# Binder variants against 4-diphosphocytidyl-2-C-methyl-D-erythritol kinase

The target is bacterial 4-diphosphocytidyl-2-C-methyl-D-erythritol kinase.

Target sequence: MRILSLRSPAKVNLFLEVTGKREDGYHNLESILDTVSLYDLITLKENPGRIKVSLIKGSTPMDWTDLPQEKNLAYQAALLLKSEFKINRGVEIKIEKHISLSSGLGGGSSNAATVLLGLNKLWRINLPSEKLLGLAAKLGSDVPFFIKKGRCLARGRGEILFPLSPFPEIWYVIIVPEIKISTGDVYRQLSSLDLTKRKNSIKILSALEKGDLDKIGRYLFNRLEEVSLGNYPEIGDYKECLKKSGVLGALMSGSGGSLFGIAKDSKDAAKIASRLTKGKVFVVRSKEE

Starting minibinder sequence: MKIKERPEPVVLETDDLEELAEALAKFIYYGSLDHWVEDGKIILVVQPENPNDIGDIVSEAEQ

Folding the sequences together gives this model.
């Protein structure tokens, strides 16, 4: 029996704008995603039988163990590979959770992508990256990002990816409040907003290219933030804590409720984090994987 | 069959914000750091990226 151990990273969104509404009911977006050094730990153990997902509590208290495994994207990733390639072997998928569910950090999508990558190797399917990206897109709009990882500009529903330079390395302080937000609910409420005042990513892309951390912090933007603040005003309190702590800029990641701040360097990140005692506080940095 | 070893986290506790700041600065390059307040105490977790660093982390935490 073969075993494979993998890290399943989180992300933040440095920029997120909704650029249109599609006829199929989904939204087009433009986003900049950055992979960060916060990981779930995944063990894949080959077996002769069925797909089984086991969630193991990590450092984060969660009560997500009640959901059926068939609703877990990691299970669906394994099932997709098994059905598409008629794999007659099974797998036990153990996930040690450190990335809070429904927190805007992409944990579920990352787990799915990690299972695709891992089973491609473990089951010796040996698909090229282009095929893996196609399968990832079937599982969710964000799953392709976690196949690529690093820093990307994303378009379409989030599946059209343009890799960006890993420079600059960015140090983040992340606050994860005990709030769970449905991404679908946030997008559904967005239809009541005036989308004629769209932002573009030109300024933050230029700041990234130059490594200008002050401008990166200034140009952070998330269209979804105003919806989530309307529903959960306490997100605003956490954002103010970050601003007062000395970050270069603060923003909600994805649909939230996690917030992040950009630090000048690692020493600054440590000082900022020491001023924050509400919620769970992570100190992380940009990673290529 | 080989099992890839996963480092054990080092869990630290303090009720002093200056001690938290010193620990964060000291351990930030060993791996990921997270902290929260539990029962009036600050809990800091150091998850090392390299298992060979655990001894150094423990030694430095004990002074």
């Amino acid at each position: 029996m073969r075993i494979l151990s993998l890290r399943s990273p989180a992300k933040v969104n440095l920029f997120l704008e909704v650029t249109g509404k599609r006829e199929d009911g989904y939204h087009n977006l433009e986003s900049i995603l950055d992979t960060v050094s916060l990981y779930d730990l995944i063990t894949l153990k080959e077996n002769p039988g069925r797909i089984k997902v086991s969630l193991i509590k990590g450092s984060t208290p969660m009560d997500w163990t009640d959901l059926p495994q068939e609703k877990n994207l990691a299970y669906q990733a394994a099932l997709l590979l098994k059905s598409e390639f008629k794999i007659n072997r099974g797998v036990e998928i153990k996930i040690e959770k450190h990335i809070s569910l429904s927190s805007g950090l992409g944990g579920g999508s990352s787990n799915a992508a990690t299972v695709l990558l891992g089973l491609n190797k473990l089951w010796r399917i040996n698909l090229p990256s282009e095929k893996l990206l196609g399968l990832a897109a079937k599982l969710g709009s964000d799953v392709p990002f976690f196949i690529k990882k690093g820093r990307c500009l994303a378009r379409g529903r989030g599946e059209i990816l343009f890799p960006l330079s890993p420079f600059p390395e960015i140090w983040y302080v992340i606050i994860v409040p005990e709030i769970k937000i449905s991404t679908g609910d946030v997008y559904r409420q967005l239809s009541s907003l005036d989308l004629t005042k769209r932002k573009n990513s030109i300024k933050i892309l230029s700041a990234l290219e130059k490594g200008d951390l002050d401008k990166i912090g200034r140009y952070l933007f998330n269209r979804l933030e105003e919806v989530s603040l309307g529903n959960y005003p306490e997100i605003g309190d956490y954002k103010e804590c970050l601003k007062k702590s000395g970050v270069l800029g603060a923003l909600m990641s994805g649909s939230g409720g996690s917030l992040f701040g950009i630090a000048k360097d690692s020493k600054d990140a440590a000082k900022i984090a020491s001023r924050l005692t509400k919620g769970k506080v992570f100190v992380v940095r940009s990673k290529e994987e | 069959m080989k099992i890839k070893e996963r480092p054990e986290p080092v869990v630290l506790e303090t009720d002093d914000l200056e001690e938290l700041a010193e620990a964060l600065a000291k351990f930030i390059y060993y791996g990921s750091l997270d902290h929260w307040v539990e029962d009036g105490k600050i809990i800091l977790v150091v998850q090392p990226e390299n298992p060979n660093d655990i001894g150094d982390i423990v030694s430095e935490a004990e002074q």

All structures and effects on binding are computed predictions, and none has been checked by experiment.

## The patch around target Glu96 and His98

The first mutant combines Glu8→Arg, Pro9→Glu and Trp36→Asn, and its predicted effect is beneficial. Binder Glu8, in a loop, has no stable target contact, whereas Arg8 lies against target Leu41 and forms a salt bridge with Glu96. In the binder's second strand, Glu9 grazes target Ser59, where proline made no lasting contact. In the third strand, Asn36 meets target Lys280 as tryptophan did. Binder Gln47 also gains packing and a hydrogen bond with target His98. The new charge pair is a plausible source of the gain, although no edit is isolated. All three are carried forward.

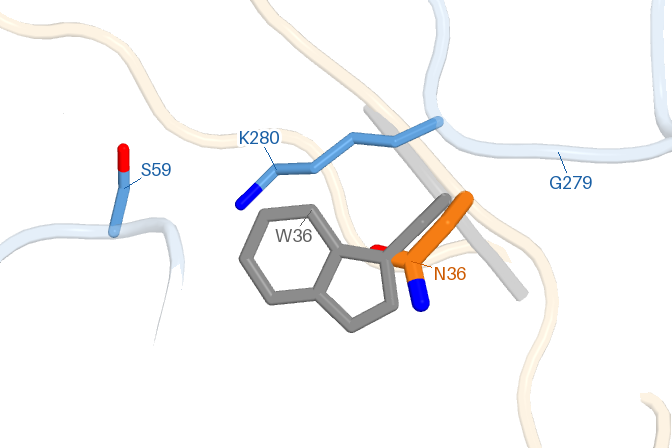
Binder Trp36→Asn beside target Ser59, Gly279 and Lys280, with the old side chain gray, the new one orange and target residues blue. The close-ups each come from a single predicted structure, whose polar contacts are dashed; some don't hold up in repeat predictions, and the text doesn't count them.

Bearing Gln47→Ile in its fourth strand, the binder is predicted to bind about as strongly as the best design so far. Isoleucine still rests against target His98 but cannot make glutamine's hydrogen bond, which suggests that this bond adds little or that nonpolar contact compensates. Gln47 stays.

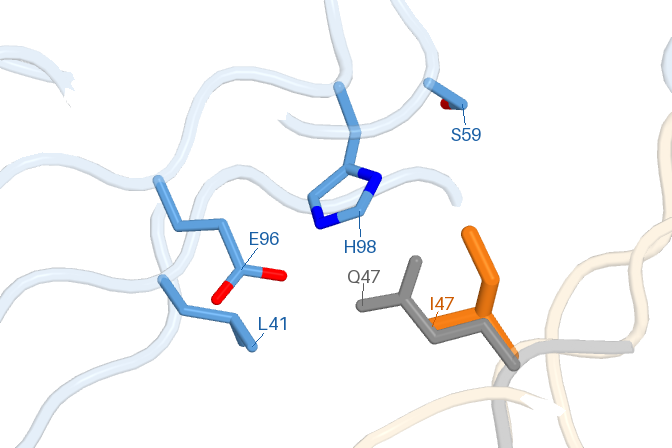
Binder Gln47→Ile beside target Leu41, Ser59, Glu96 and His98.

## The binder's first helix and its strands

With Ala25→Thr, His35→Glu and Val45→His, the binder is expected to bind far less avidly. Before the edits, binder His35 in the third strand contacts target Ala273 and Val281 and hydrogen-bonds to the backbone of each. Binder Ala25 in the first helix and Val45 in the fourth strand only brush target Ala270 and Ser59, respectively. The mutant cannot be placed reliably on the target. A negative charge at position 35 may suit its nonpolar neighbors and backbone carbonyls poorly, but the other edits could contribute. None is kept.

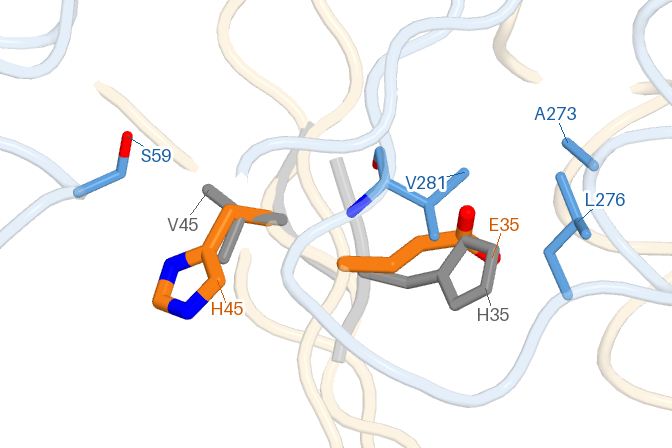
Binder His35→Glu and Val45→His, overlaid on the earlier pose, with target Ser59, Ala273, Leu276 and Val281.

For the mutant with Leu20→His, Ile28→Val and Asn50→Glu, the computed effect is strongly detrimental. In the binder's first helix, Leu20 normally meets target Ser274, and Ile28 sits against target Trp171, Ser266, Ala270 and Val283. Binder Asn50, in a loop, has no lasting contact. The mutant's binding position is uncertain, so weaker nonpolar packing from a polar histidine and a shorter valine is only a possible cause. The edits are dropped.

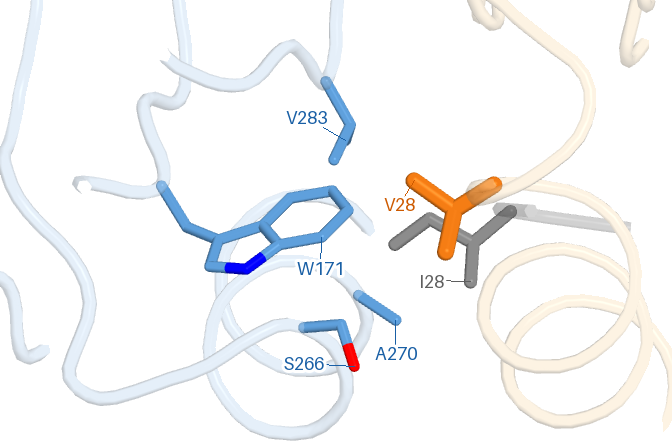
Binder Ile28→Val beside target Trp171, Ser266, Ala270 and Val283.

Bearing Arg6→Thr in its first strand, the binder is predicted to bind more strongly. Binder Arg6 contacts target Leu41 and Glu96 in the starting design, but Arg8 holds that role in the best design so far. Neither Arg6 nor Thr6 now engages the target steadily, so contacts do not explain the gain. Thr6 is carried forward.

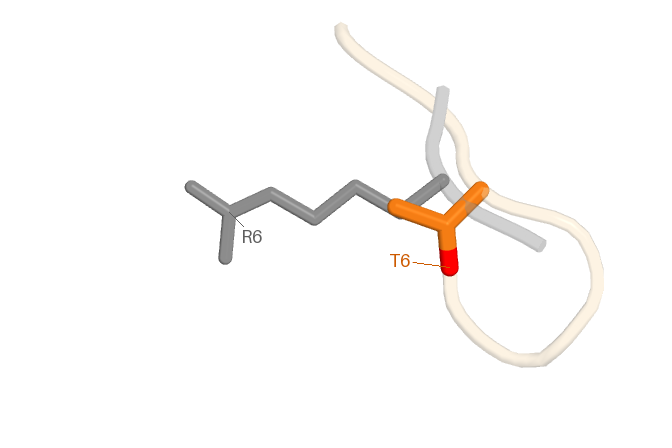
Binder Arg6→Thr, with no target residue near enough to be drawn.

## The target helix around Ala270 and Ser274

With Leu20→Phe, the binder may well bind far less avidly, according to the prediction. Both side chains lie against target Ser274, while binder Gln47 loses its packing with target His98. The larger ring might shift how this particular sequence sits on the target, but the local contacts show no clear cause. Leu20 stays in the best design so far.

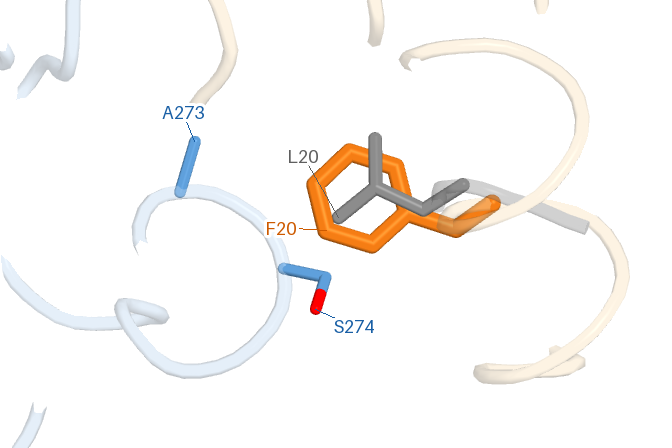
Binder Leu20→Phe beside target Ala273 and Ser274.

The Leu24→Ile mutant, altered one turn along the same binder helix, is modeled as strongly detrimental. Leucine reaches target Ala270, Ala273 and Ser274, whereas isoleucine keeps only Ala270. Binder Glu9 gains packing and a hydrogen bond with target Ser59, without offsetting the loss. Because the two side chains have the same size and similar hydrophobicity, shape probably matters: isoleucine branches closer to the backbone. The edit is discarded.

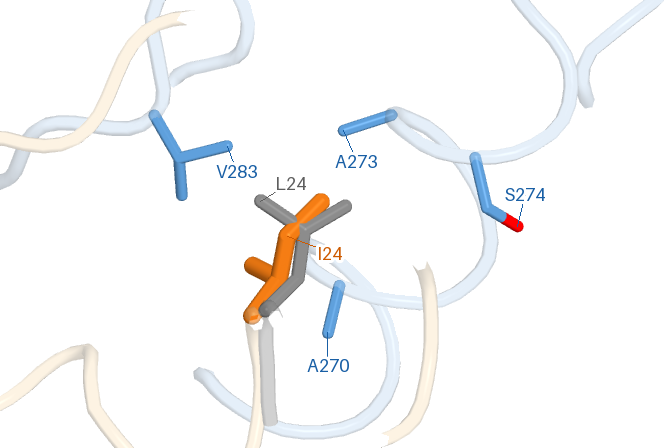
Binder Leu24→Ile beside target Ala270, Ala273, Ser274 and Val283.

Bearing Ala21→Tyr, also in the first helix, the binder is expected to bind less strongly. Alanine only skims target Ala270 and Ser274, while tyrosine presses against both and adds Lys271. The extra contact brings no benefit, perhaps because a bulky ring hinders the close approach of the two helices. Ala21 is retained.

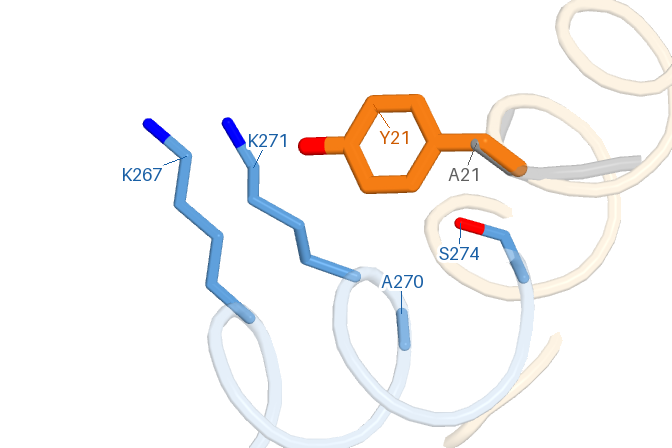
Binder Ala21→Tyr beside target Lys267, Ala270, Lys271 and Ser274.

## The strand pairing at target Val283 and the adjoining helix

With Leu20→Gly, Ile28→Phe and Leu33→Val, the binder is predicted to bind far less avidly. No dependable bound arrangement emerges. Glycine removes the side chain that meets target Ser274 and tends to destabilize helices, while phenylalanine may crowd the site beside target Trp171, Ser266 and Val283. Binder Leu33, in the third strand, pairs with target Val283 through a backbone hydrogen bond, which valine could in principle preserve. The effects cannot be separated, and all three edits are dropped.

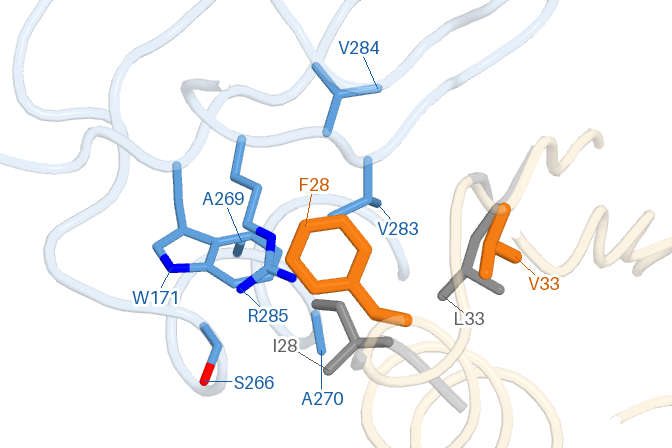
Binder Ile28→Phe and Leu33→Val, overlaid on the earlier pose, with target residues including Trp171, Ser266, Ala270 and Val283.

The Ser32→Pro mutant is predicted to be essentially inconsequential. This third-strand serine lightly touches target Ser37 and Val283, and proline does the same while also grazing Val284. Such marginal contact may explain why losing a hydroxyl and stiffening the backbone matter little. Ser32 stays.

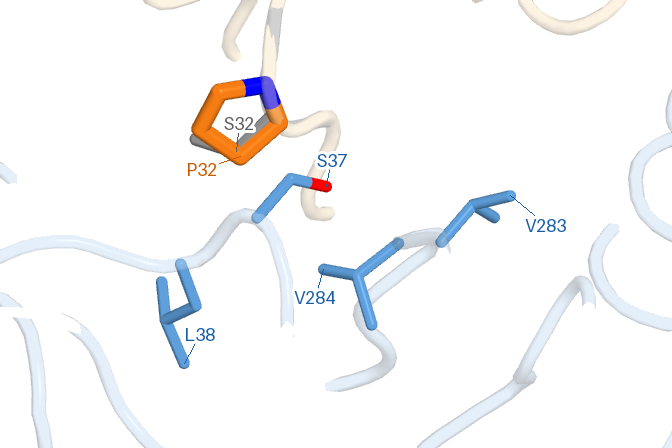
Binder Ser32→Pro beside target Ser37, Leu38, Val283 and Val284.

Bearing Leu20→Met, Leu24→Phe and Ile28→Arg, the binder is computed to bind much less strongly. The original residues form a nonpolar stripe along the binder helix, covering target Ser274, Ala273, Ala270, Ser266, Trp171 and Val283. The mutant's placement is too uncertain to assign contacts. Arginine may bring an unpaired charge into a largely nonpolar site, and the other two edits may spoil the fit. None is adopted.

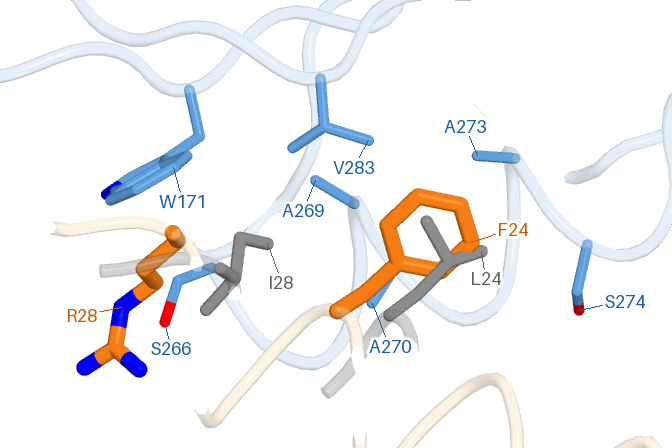
Binder Ile28→Arg and Leu24→Phe with target residues including Trp171, Ser266, Ala270, Ala273 and Val283.

With Arg8→Val, Ala21→Phe and His35→Tyr, the modeled binder may well bind far less avidly. Again, no reliable complex is obtained. Valine cannot reproduce the salt bridge to target Glu96, and phenylalanine adds bulk near target Ala270 and Ser274, where tyrosine is unfavorable. At position 35, tyrosine may be too long to replace a histidine that hydrogen-bonds to the backbone of target Ala273 and Leu276. Any of these could contribute, and the edits are discarded.

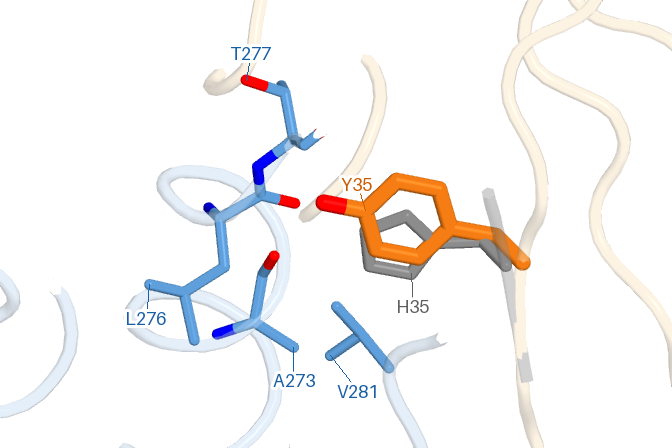
Binder His35→Tyr, overlaid on the earlier pose, with target Ala273, Leu276, Thr277 and Val281.

## The helical face and its flanking contacts

For the mutant with Ala21→Ser, Ala25→Thr and Glu49→Asn, the predicted effect is strongly detrimental. Binder Glu49, in a loop, forms salt bridges with target Arg7 and Lys287, whereas neutral Asn49 makes only a hydrogen bond to Arg7. Both helix positions remain in marginal contact with target Ala270, and Ser21 now skims target Lys271 as well as Ser274. Lost charge pairing is a likely contributor, though replacing two helix-favoring alanines could also be costly. The best design so far is unchanged.

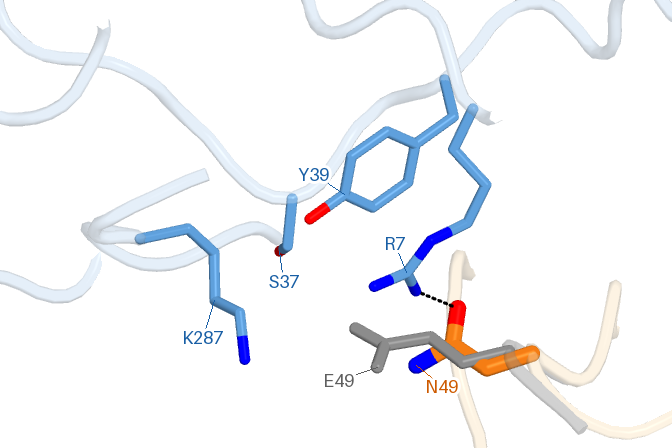
Binder Glu49→Asn beside target Arg7, Ser37, Tyr39 and Lys287.

Bearing Leu20→Phe, Tyr29→His and Asn36→Trp, the binder is predicted to bind much more strongly. Binder Asn36 contacts only target Lys280, while the broad tryptophan ring also covers Thr60 and Pro61. Binder Phe20 keeps the contact with target Ser274. In the same binder helix, His29 gives up tyrosine's packing with target Trp171, Ser266 and Arg285 and its hydrogen bond to Ser266. Elsewhere, binder Glu9 gains packing and hydrogen bonds with target Ser59, and binder Asp34 loses its packing and salt bridge with target Lys280.

Closer engagement of the target loop from Ser59 to Pro61 may account for the gain, but context evidently matters. Phe20 alone is strongly unfavorable, and Trp36 reaches only target Lys280 in the starting design. No single edit can be credited, and all three are carried forward.

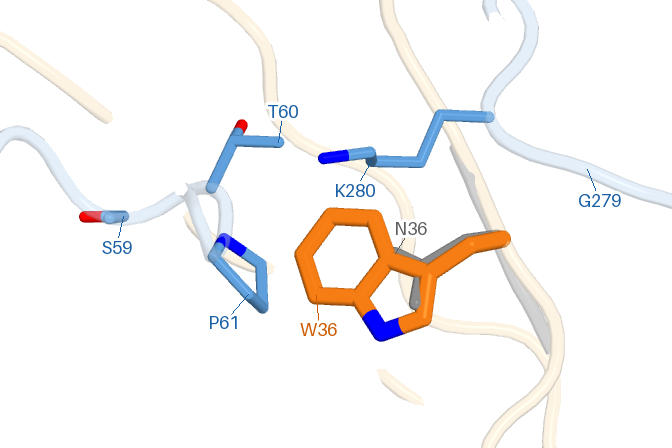
Binder Asn36→Trp beside target Ser59, Thr60, Pro61, Gly279 and Lys280.

With Arg8→Lys, the binder is expected to bind about as avidly as before. Lysine preserves the contact with target Leu41 but loses the salt bridge to Glu96. A long, positive side chain may therefore suffice without that specific pairing. Arg8 stays.

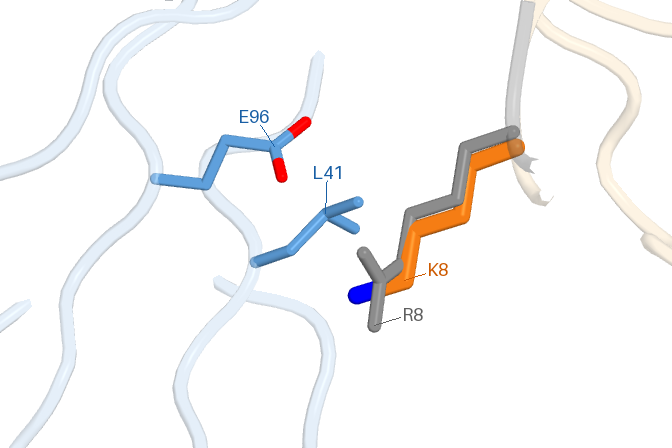
Binder Arg8→Lys beside target Leu41 and Glu96.

The mutant with Leu24→Trp, Asp34→Phe and Trp36→Gly is modeled as strongly detrimental. Binder Trp24 adds target Ala270 and Val283 to leucine's contacts with Ala273 and Ser274. In the binder's third strand, Phe34 still meets target Thr60 and Phe282 but lacks aspartate's hydrogen bond to Thr60. Binder Gly36 loses target Thr60, Pro61 and Lys280 and merely grazes Gly279. Binder Glu9 also loses its bond to the backbone of target Ser59, and binder His35 its bond and packing with target Ala273. Lost loop coverage and crowding by Trp24 are both plausible causes. The edits are not kept.

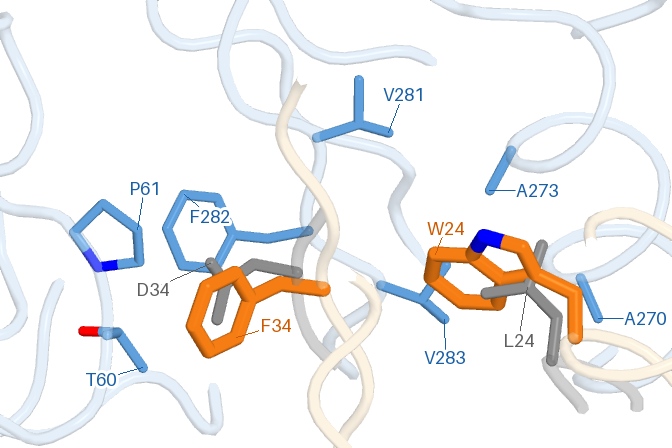
Binder Leu24→Trp and Asp34→Phe with target residues including Thr60, Ala270, Ala273, Phe282 and Val283.

## The whole interface

The best design overall carries Arg6→Thr, Glu8→Arg, Pro9→Glu, Leu20→Phe and Tyr29→His, with position 36 returned to tryptophan. Its predicted binding is far better than that of the start, and its interface is modeled with confidence.

Final sequence: MKIKETPREVVLETDDLEEFAEALAKFIHYGSLDHWVEDGKIILVVQPENPNDIGDIVSEAEQ

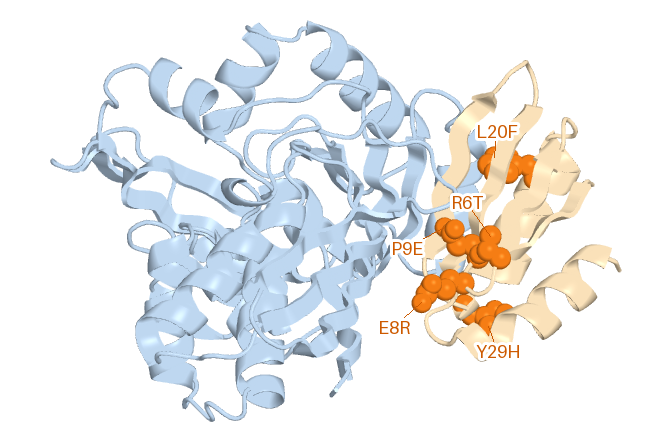
The final complex, with the target pale blue, the binder pale orange and side chains that differ from the start as orange spheres.

The predictions favor a binder that lays a nonpolar helix face against the target helix and pairs a strand, through the backbone of positions 33 and 35, with target Val283 and Val281. On the binder helix, they favor leucine at 24, a small alanine at 21 and isoleucine at 28, although the last is varied only alongside other edits. Phe20 is favored only in the company of His29 and Trp36. On the strand, the preferred design uses His35 to hydrogen-bond to the target backbone and Trp36 to cover target Thr60, Pro61 and Lys280.

Around this core, the predictions favor a long, positive side chain at binder position 8 near target Leu41 and Glu96, hydrogen-bonding residues at 9 and 34 for target Ser59 and Thr60, and an acid at 49, which pairs with target Arg285 and Lys287 in the final design. They argue against isoleucine at binder position 24 and an aromatic ring at 21. On the less direct evidence of combined edits, they also disfavor bulk at 24 or 28, charge at 28, replacing His35, glycine at 20 or 36, and neutralizing Glu49.